Client: The target is a dual specificity protein phosphatase from Synechococcus elongatus: MAIGPLPHDQQRSQFEQAQIQAVLSLCAPHEGPIPAWIQALQWQRCVLPDSHCNRLITVSEIEQAVEQLHQLLQVATPVYIHCIASIERSPLITLAYLCRHRSLDFWEALSHLQQVHNPTRPTDAQMKVLQQYLRTVSSQT

The starting design is a 73-residue minibinder: NILVFVTIRLTEPARDEREAERIARREIRRDFRRNGQDPDDYVITLQGPPYRRGGDWFANYTYRLRPRRRRSQ

Here is the predicted structure of the unmutated complex.
Amino acid sequence: MAIGPLPHDQQRSQFEQAQIQAVLSLCAPHEGPIPAWIQALQWQRCVLPDSHCNRLITVSEIEQAVEQLHQLLQVATPVYIHCIASIERSPLITLAYLCRHRSLDFWEALSHLQQVHNPTRPTDAQMKVLQQYLRTVSSQT
Amino acid sequence: NILVFVTIRLTEPARDEREAERIARREIRRDFRRNGQDPDDYVITLQGPPYRRGGDWFANYTYRLRPRRRRSQ
């Protein structure tokens, strides 16, 4: 899978060279346009709040995004997951996915994700909700 | 494993695409070091030539962790 910021129209050849088959957008339409050539892929949207919103992400929102990512990865790989800056939302969901569906230890997954994707900086509150999600999943999905 | 996509705006002016590419490669490595990362730990691939937009130069690149095992435990 792949991670990065909001795609722009000059990146079409880069997505083709990387063979990106699907895109999961975690940002709202008003946060920025999605290029038309992305909308022609297997493209899905799951709007999530970041730290600039007046509310915190919920466990059910994490579950929904993780399961959308998982379903895309079953039929179209690699998947490009993004938000605006790839600091909070897409790293949070990537981390959740790695723990939930790749069975990685939380702290090892976080360390590896930050090493691969240095801008990874979910807030402490977002990380607490993520850990609550993972406790819910480990008690039995 | 995880492929990361980045677009960088070059901070130095370039006269042509070849000069812009040299600048982009230098600034990419500098950005890694500024973040406390050794660029040699990564496979960094420039994705197409640098391009102009709005009077600035831009470059797209991807990177991933180089598949190497550290020996210290």
């Amino acid at each position: 899978m792949a991670i990065g910021p909001l795609p722009h129209d000059q990146q079409r050849s880069q997505f083709e060279q990387a063979q990106i088959q699907a895109v999961l957008s975690l940002c709202a339409p008003h946060e920025g346009p999605i290029p038309a050539w992305i909308q022609a892929l297997q493209w899905q949207r799951c709007v999530l709040p970041d730290s600039h919103c007046n509310r915190l992400i919920t466990v059910s929102e994490i579950e929904q995004a993780v399961e959308q990512l998982h379903q895309l990865l079953q039929v179209a790989t690699p998947v490009y997951i993004h938000c605006i800056a790839s600091i909070e939302r897409s790293p949070l969901i990537t981390l959740a996915y790695l723990c939930r569906h790749r069975s990685l230890d939380f702290w090892e997954a976080l360390s590896h994700l930050q090493q691969v994707h240095n801008p990874t900086r979910p807030t402490d509150a977002q990380m607490k909700v993520l850990q609550q999600y993972l406790r819910t999943v480990s008690s039995q999905t | 494993n995880i492929l990361v996509f980045v677009t960088i705006r070059l901070t130095e002016p370039a006269r042509d695409e070849r000069e812009a590419e040299r600048i982009a490669r230098r600034e990419i490595r500098r950005d890694f070091r500024r973040n406390g990362q050794d660029p040699d730990d990564y496979v960094i691939t420039l994705q197409g030539p640098p391009y102009r937009r709005g009077g600035d130069w831009f470059a797209n690149y991807t990177y991933r962790l180089r598949p190497r095992r550290r020996r210290s435990q």

Where do they meet?

Consultant: The binder's L3 and F5 pair backbone to backbone with the target's N-terminus, and F5 reaches in among target F15, A18, I20 and Y80. On one side, binder Q47, Y51 and N60 face the target helix carrying Q10 and Q14. On the other, binder V4, N35, Q37, Y42, Y63 and L65 meet target Q115 through N118. All the structures and binding changes here are computed, not measured.

Client: Binder L65, on strand 4, rests against target Q115 and V116. How does L65R affect the favourability of binding?

Consultant: It is predicted to go down, so leucine stays. The variant has no reliable pose, which leaves only a guess that a long, charged side chain is hard to accommodate here.

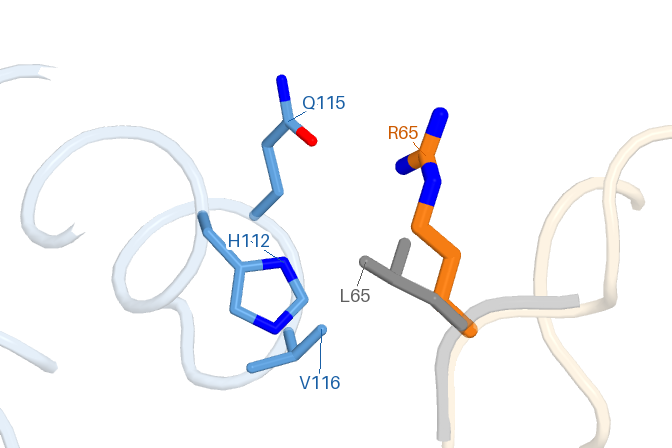
L65R near target H112, Q115 and V116, with the old side chain gray, the new one orange and target residues blue. Each close-up shows one of several predicted models, with close polar atoms joined by dashes; the text goes by what most predictions agree on, which may be fewer bonds.

Client: Binder R53, on strand 3, only grazes target H8. Does R53E help or hurt?

Consultant: Neither, in the prediction, and it is not kept. Glutamate makes no lasting contact with the target, so the position is probably too peripheral for a charge reversal to matter.

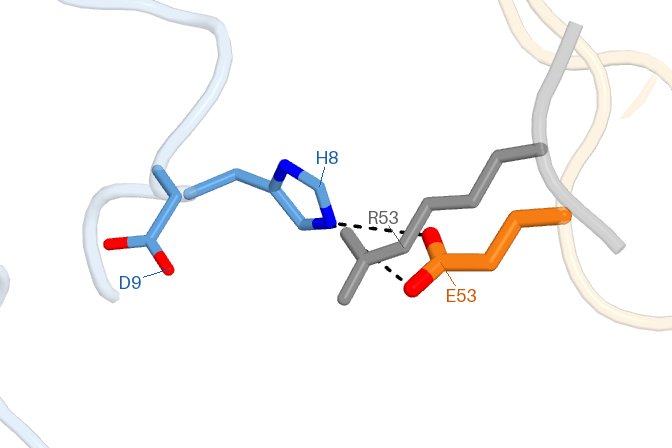
R53E with target H8 and D9.

Client: N35, in the binder's helix, lies against target N118. How would you characterise N35T?

Consultant: As neutral for modelled binding, so asparagine stays. Threonine meets the same residue, suggesting that either small polar side chain serves.

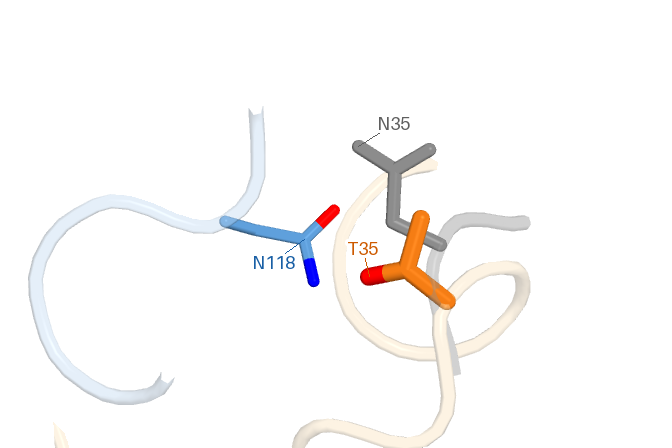
N35T beside target N118.

Client: Binder V4, on strand 1, sits among target I3, V116 and H117. Would V4L make binding worse or better?

Consultant: Worse, by prediction, and valine remains. No dependable pose emerges. Valine's compact, branched shape suits a strand, and leucine may reach too far for this space.

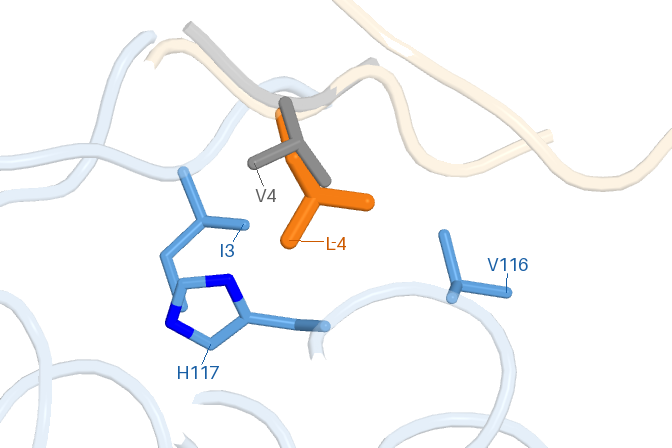
V4L with target I3, V116 and H117.

Client: Next door, binder F5 bonds to the backbone of target I3 and touches A2, Q14, F15, A18, I20 and Y80. Is binding better with F5L?

Consultant: Yes, it is predicted to be better, and this becomes the working design. Leucine keeps the backbone bond and contacts target Q14, F15 and Y80. Binder N60 gains a hydrogen bond to the backbone of target Q10, while binder I2, V4 and Y63 lose some packing. A smaller hydrophobic residue may let the sheet settle more comfortably, despite touching less.

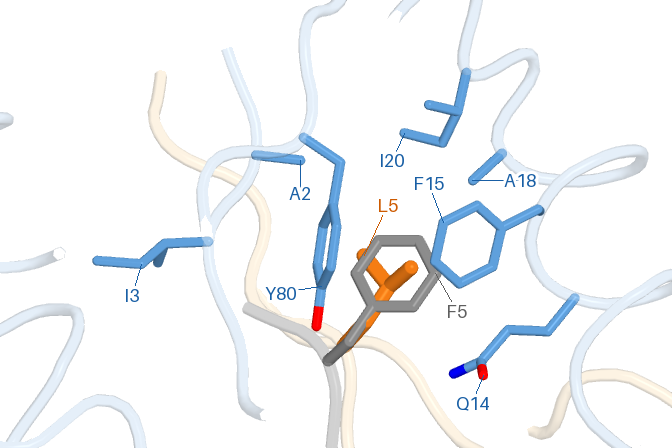
F5L among target I3, Q14, F15, A18, I20 and Y80.

Client: Binder V6, also on strand 1, just brushes target Q14. What do you expect of V6R relative to the working design?

Consultant: A large predicted improvement, so V6R is carried forward with F5L. The backbone of R6 hydrogen-bonds to target Q14, and binder T62 gains a bond to Q14 too. The benefit may come from how the strand sits; the contacts do not explain what the arginine side chain adds.

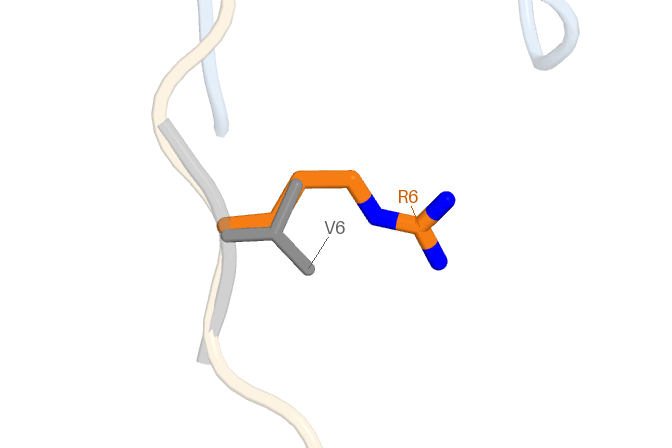
V6R, with no target residue close enough to be drawn.

Client: Binder T62, on strand 4, now has that bond to target Q14. What does T62H do to the favourability of binding?

Consultant: It falls sharply in the prediction, so threonine stays. Histidine loses the bond and only skims target Q14 and A18. Its ring probably cannot place a polar atom where threonine's short side chain does.

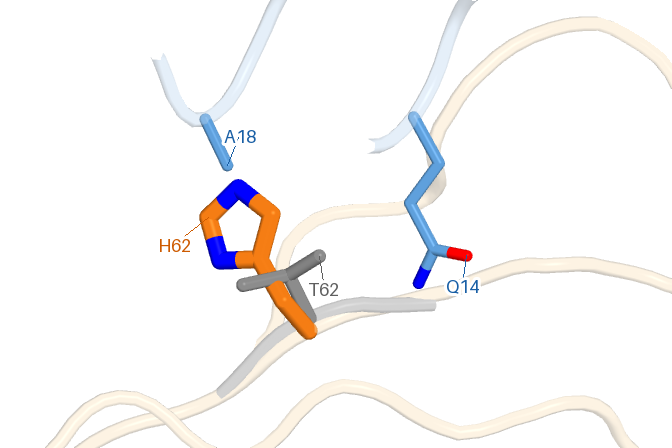
T62H with target Q14 and A18.

Client: Binder Y51, on strand 3, leans on target Q10. Does Y51L help or hurt?

Consultant: It hurts modelled binding badly and is dropped. Leucine hardly reaches Q10. Binder R53 gains a hydrogen bond there, but binder T7, N60 and T62 lose theirs to target H8, Q10 and Q14, respectively. The broad aromatic ring may brace this whole polar network.

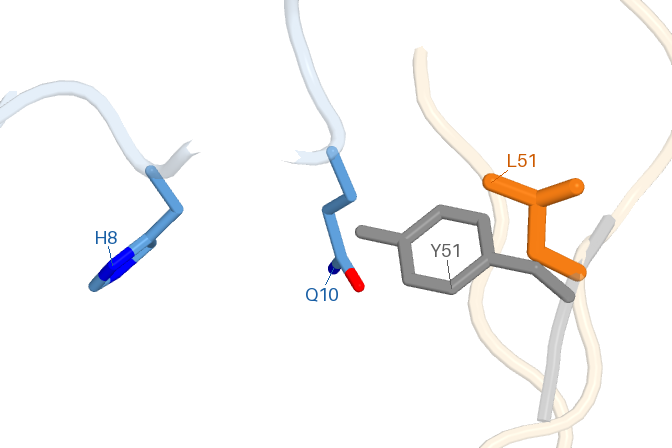
Y51L with target H8 and Q10.

Client: Binder N60, on strand 4, bonds to the backbone of target Q10 and lies against Q14. What is the effect of N60F?

Consultant: Unfavourable: predicted binding suffers, and asparagine stays. The ring contacts target Q11, Q14 and F15, and binder V4, T7 and Q47 gain contacts. But the Q10 bond goes, binder L5 and R6 lose their hold on target Q14, and binder T7 loses target H8. The added packing apparently cannot repay what it displaces.

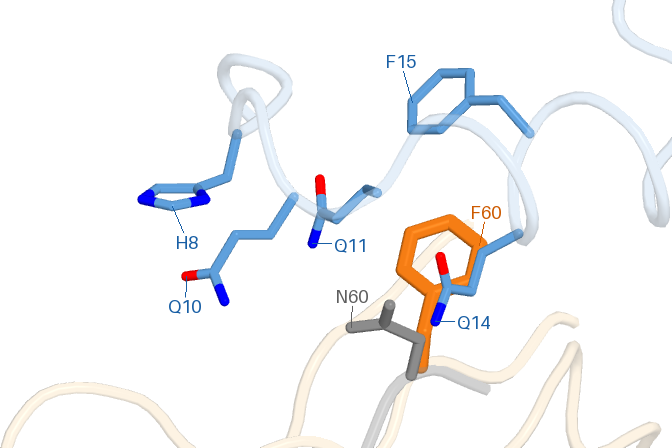
N60F among target H8, Q10, Q11, Q14 and F15.

Client: Q47, in a binder loop, touches target Q14 and Q17. Would Q47N make a worse binder or a better one?

Consultant: A better one, as computed, and it joins the working design. Asparagine hydrogen-bonds to both glutamines, and binder L5 picks up target A18. Being one methylene shorter seems to put the amide where it can bond as well as touch.

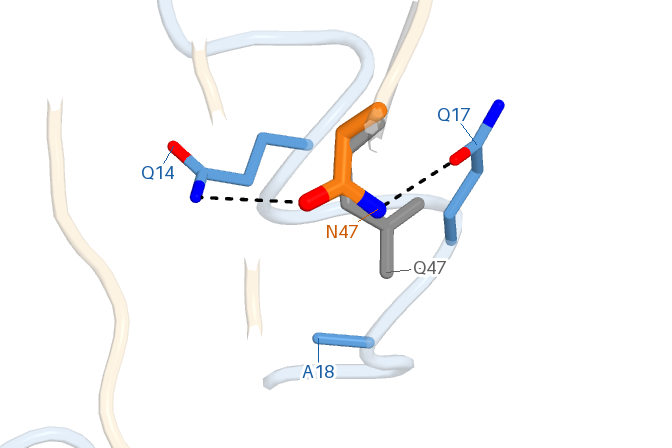
Q47N with target Q14, Q17 and A18.

Client: Binder T7, on strand 1, hydrogen-bonds to target H8. Does the design bind better with T7S?

Consultant: No, the prediction is about the same, so threonine stays. Serine keeps the bond and lies against target H8 and Q11, while binder Y51 and R53 also gain contacts with H8. The shared hydroxyl is probably what counts, as the extra contacts bring no clear gain.

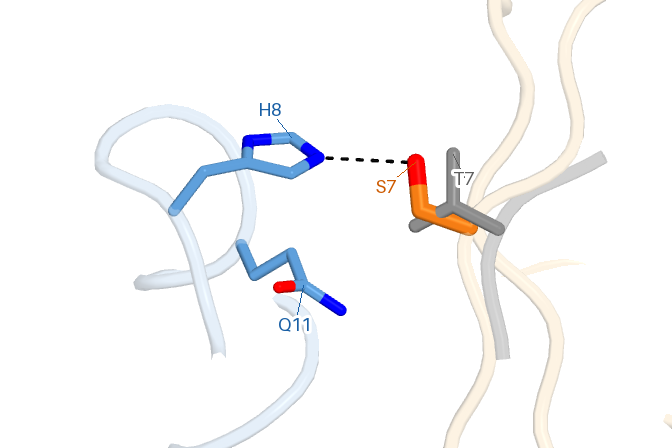
T7S with target H8 and Q11.

Client: Binder R6 bonds to target Q14 through its own backbone. What is the expected outcome of R6P against the working design?

Consultant: Binding is predicted to be greatly impaired, so arginine stays. There is no trustworthy pose to inspect. Proline lacks a backbone NH and restricts the chain's shape, so it plausibly distorts the strand that pairs with the target.

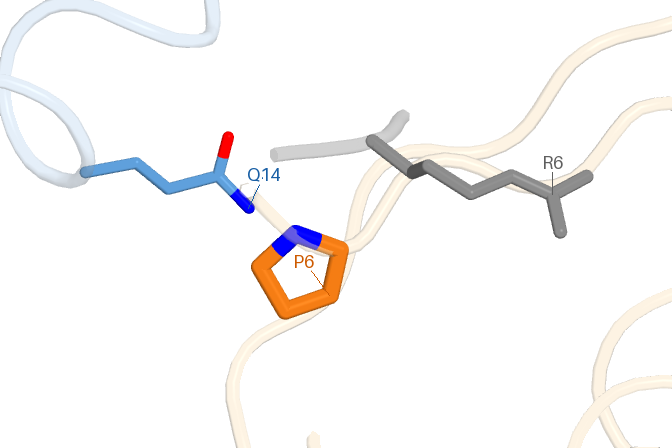
R6P beside target Q14.

Client: Back at binder L65, against target Q115 and V116, how does L65N affect the favourability of binding?

Consultant: It is essentially unaffected in the model, and leucine stays. Asparagine still touches target V116, and binder Y63 regains contact there. A hydrophobic residue thus seems optional, and arginine's trouble more likely lies in its length or charge.

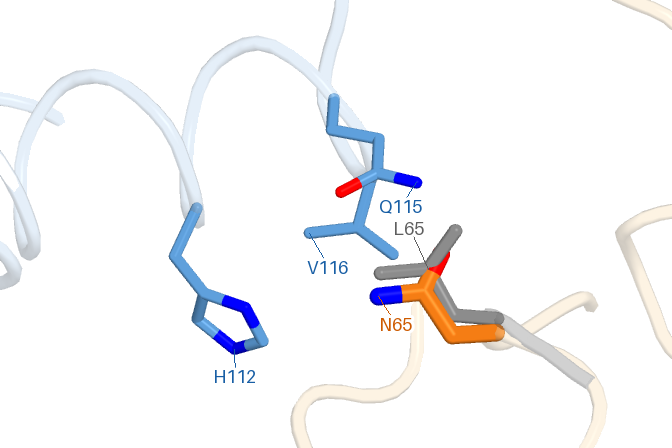
L65N near target H112, Q115 and V116.

Client: Binder Y63, on strand 4, hydrogen-bonds to the backbone of target V116. Does Y63F help or hurt?

Consultant: Neither, by prediction, so it is not adopted. Without the hydroxyl, the bond goes and the ring only grazes V116. Binder V4 and L5 lose some packing, while binder R6 gains a bond to target N118. Either tyrosine's bond is worth little or the new one compensates.

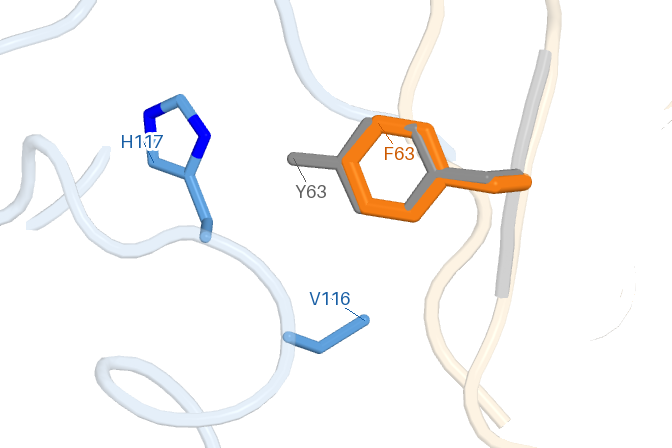
Y63F with target V116 and H117.

Client: Binder N60 still meets target Q10 and Q14. How would you characterise N60F now that Q47N is in place?

Consultant: Strongly unfavourable for predicted binding, and again it is dropped. The ring trades the Q10 backbone bond for packing on target Q11, Q14 and F15. Binder V4, T7 and R52 gain contacts, but binder L5 loses target Q14 and A18, and binder R6 loses its Q14 bond. Bulk here probably disrupts the arrangement around Q14.

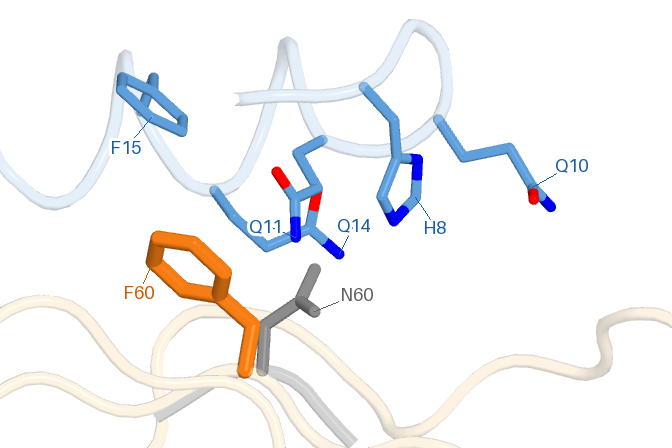
N60F in the design carrying Q47N, with target Q10, Q11, Q14 and F15.

Client: Binder N47 hydrogen-bonds from its loop to target Q14 and Q17. Would N47W make binding worse or better?

Consultant: Far worse, in the prediction, so asparagine stays. Tryptophan lies against both glutamines but bonds to neither, and binder L5 loses target A18. As with the original glutamine, touching them appears to be worth less than bonding to them.

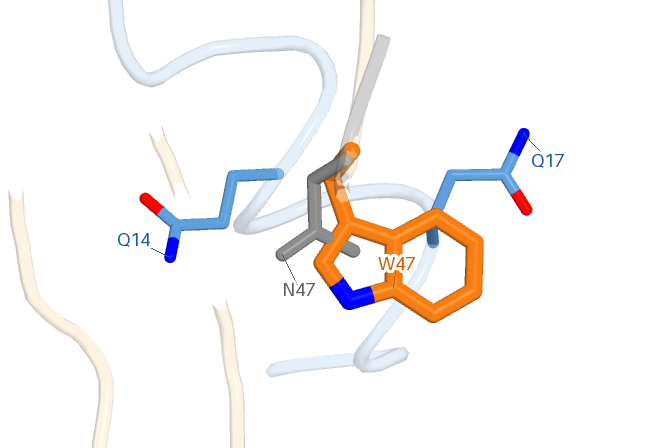
N47W with target Q14 and Q17.

Client: Binder L46, on strand 2, scarcely reaches target Q17. Is binding better with L46M?

Consultant: No, it is expected to be about the same, and leucine stays. Methionine makes the same glancing contact, so this position probably adds little to the interface.

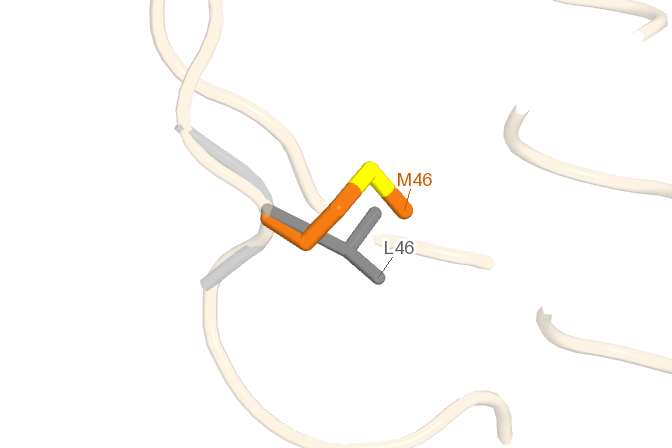
L46M, with no target residue near enough to be drawn.

Client: Which design comes out best overall?

Consultant: The one carrying F5L+V6R+Q47N, which has a confidently modelled interface and is predicted to bind far better than the start. Its sequence is: NILVLRTIRLTEPARDEREAERIARREIRRDFRRNGQDPDDYVITLNGPPYRRGGDWFANYTYRLRPRRRRSQ

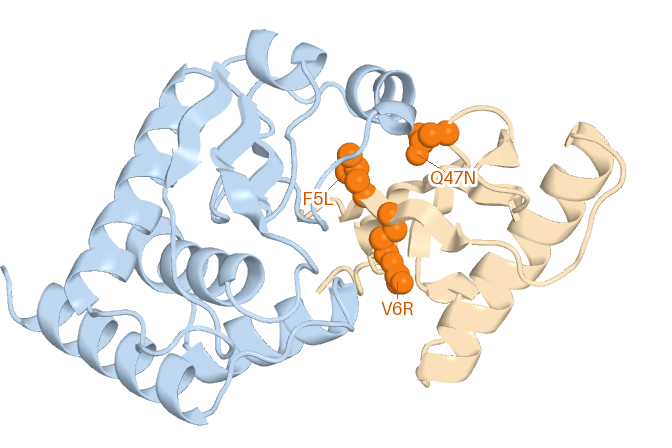
The whole final complex, with the target pale blue, the binder pale orange and the side chains of F5L+V6R+Q47N as orange spheres.

Client: What does this target want from a binder?

Consultant: The predictions favour a strand paired with the target's N-terminus, carrying modestly sized hydrophobic residues: valine over leucine at binder position 4, and leucine over phenylalanine at 5, facing target F15 and Y80. Arginine is the best of those tried at 6, though its contact is through the backbone.

They also favour a hydrogen-bond network centred on target Q14, which is met by binder N47, T62 and the backbones of R6 and Y61. Short polar side chains suit binder positions 47, 60 and 62, and tyrosine suits 51, against target Q10. Either small hydroxyl residue serves at 7, while 35, 46, 53 and 63 tolerate the substitutions tried, and 65 accepts leucine or asparagine.

The predictions argue against proline at binder position 6, arginine at 65, leucine in place of the ring at 51, and bulky rings at 47, 60 or 62, where they cost hydrogen bonds to the target's glutamine-rich helix.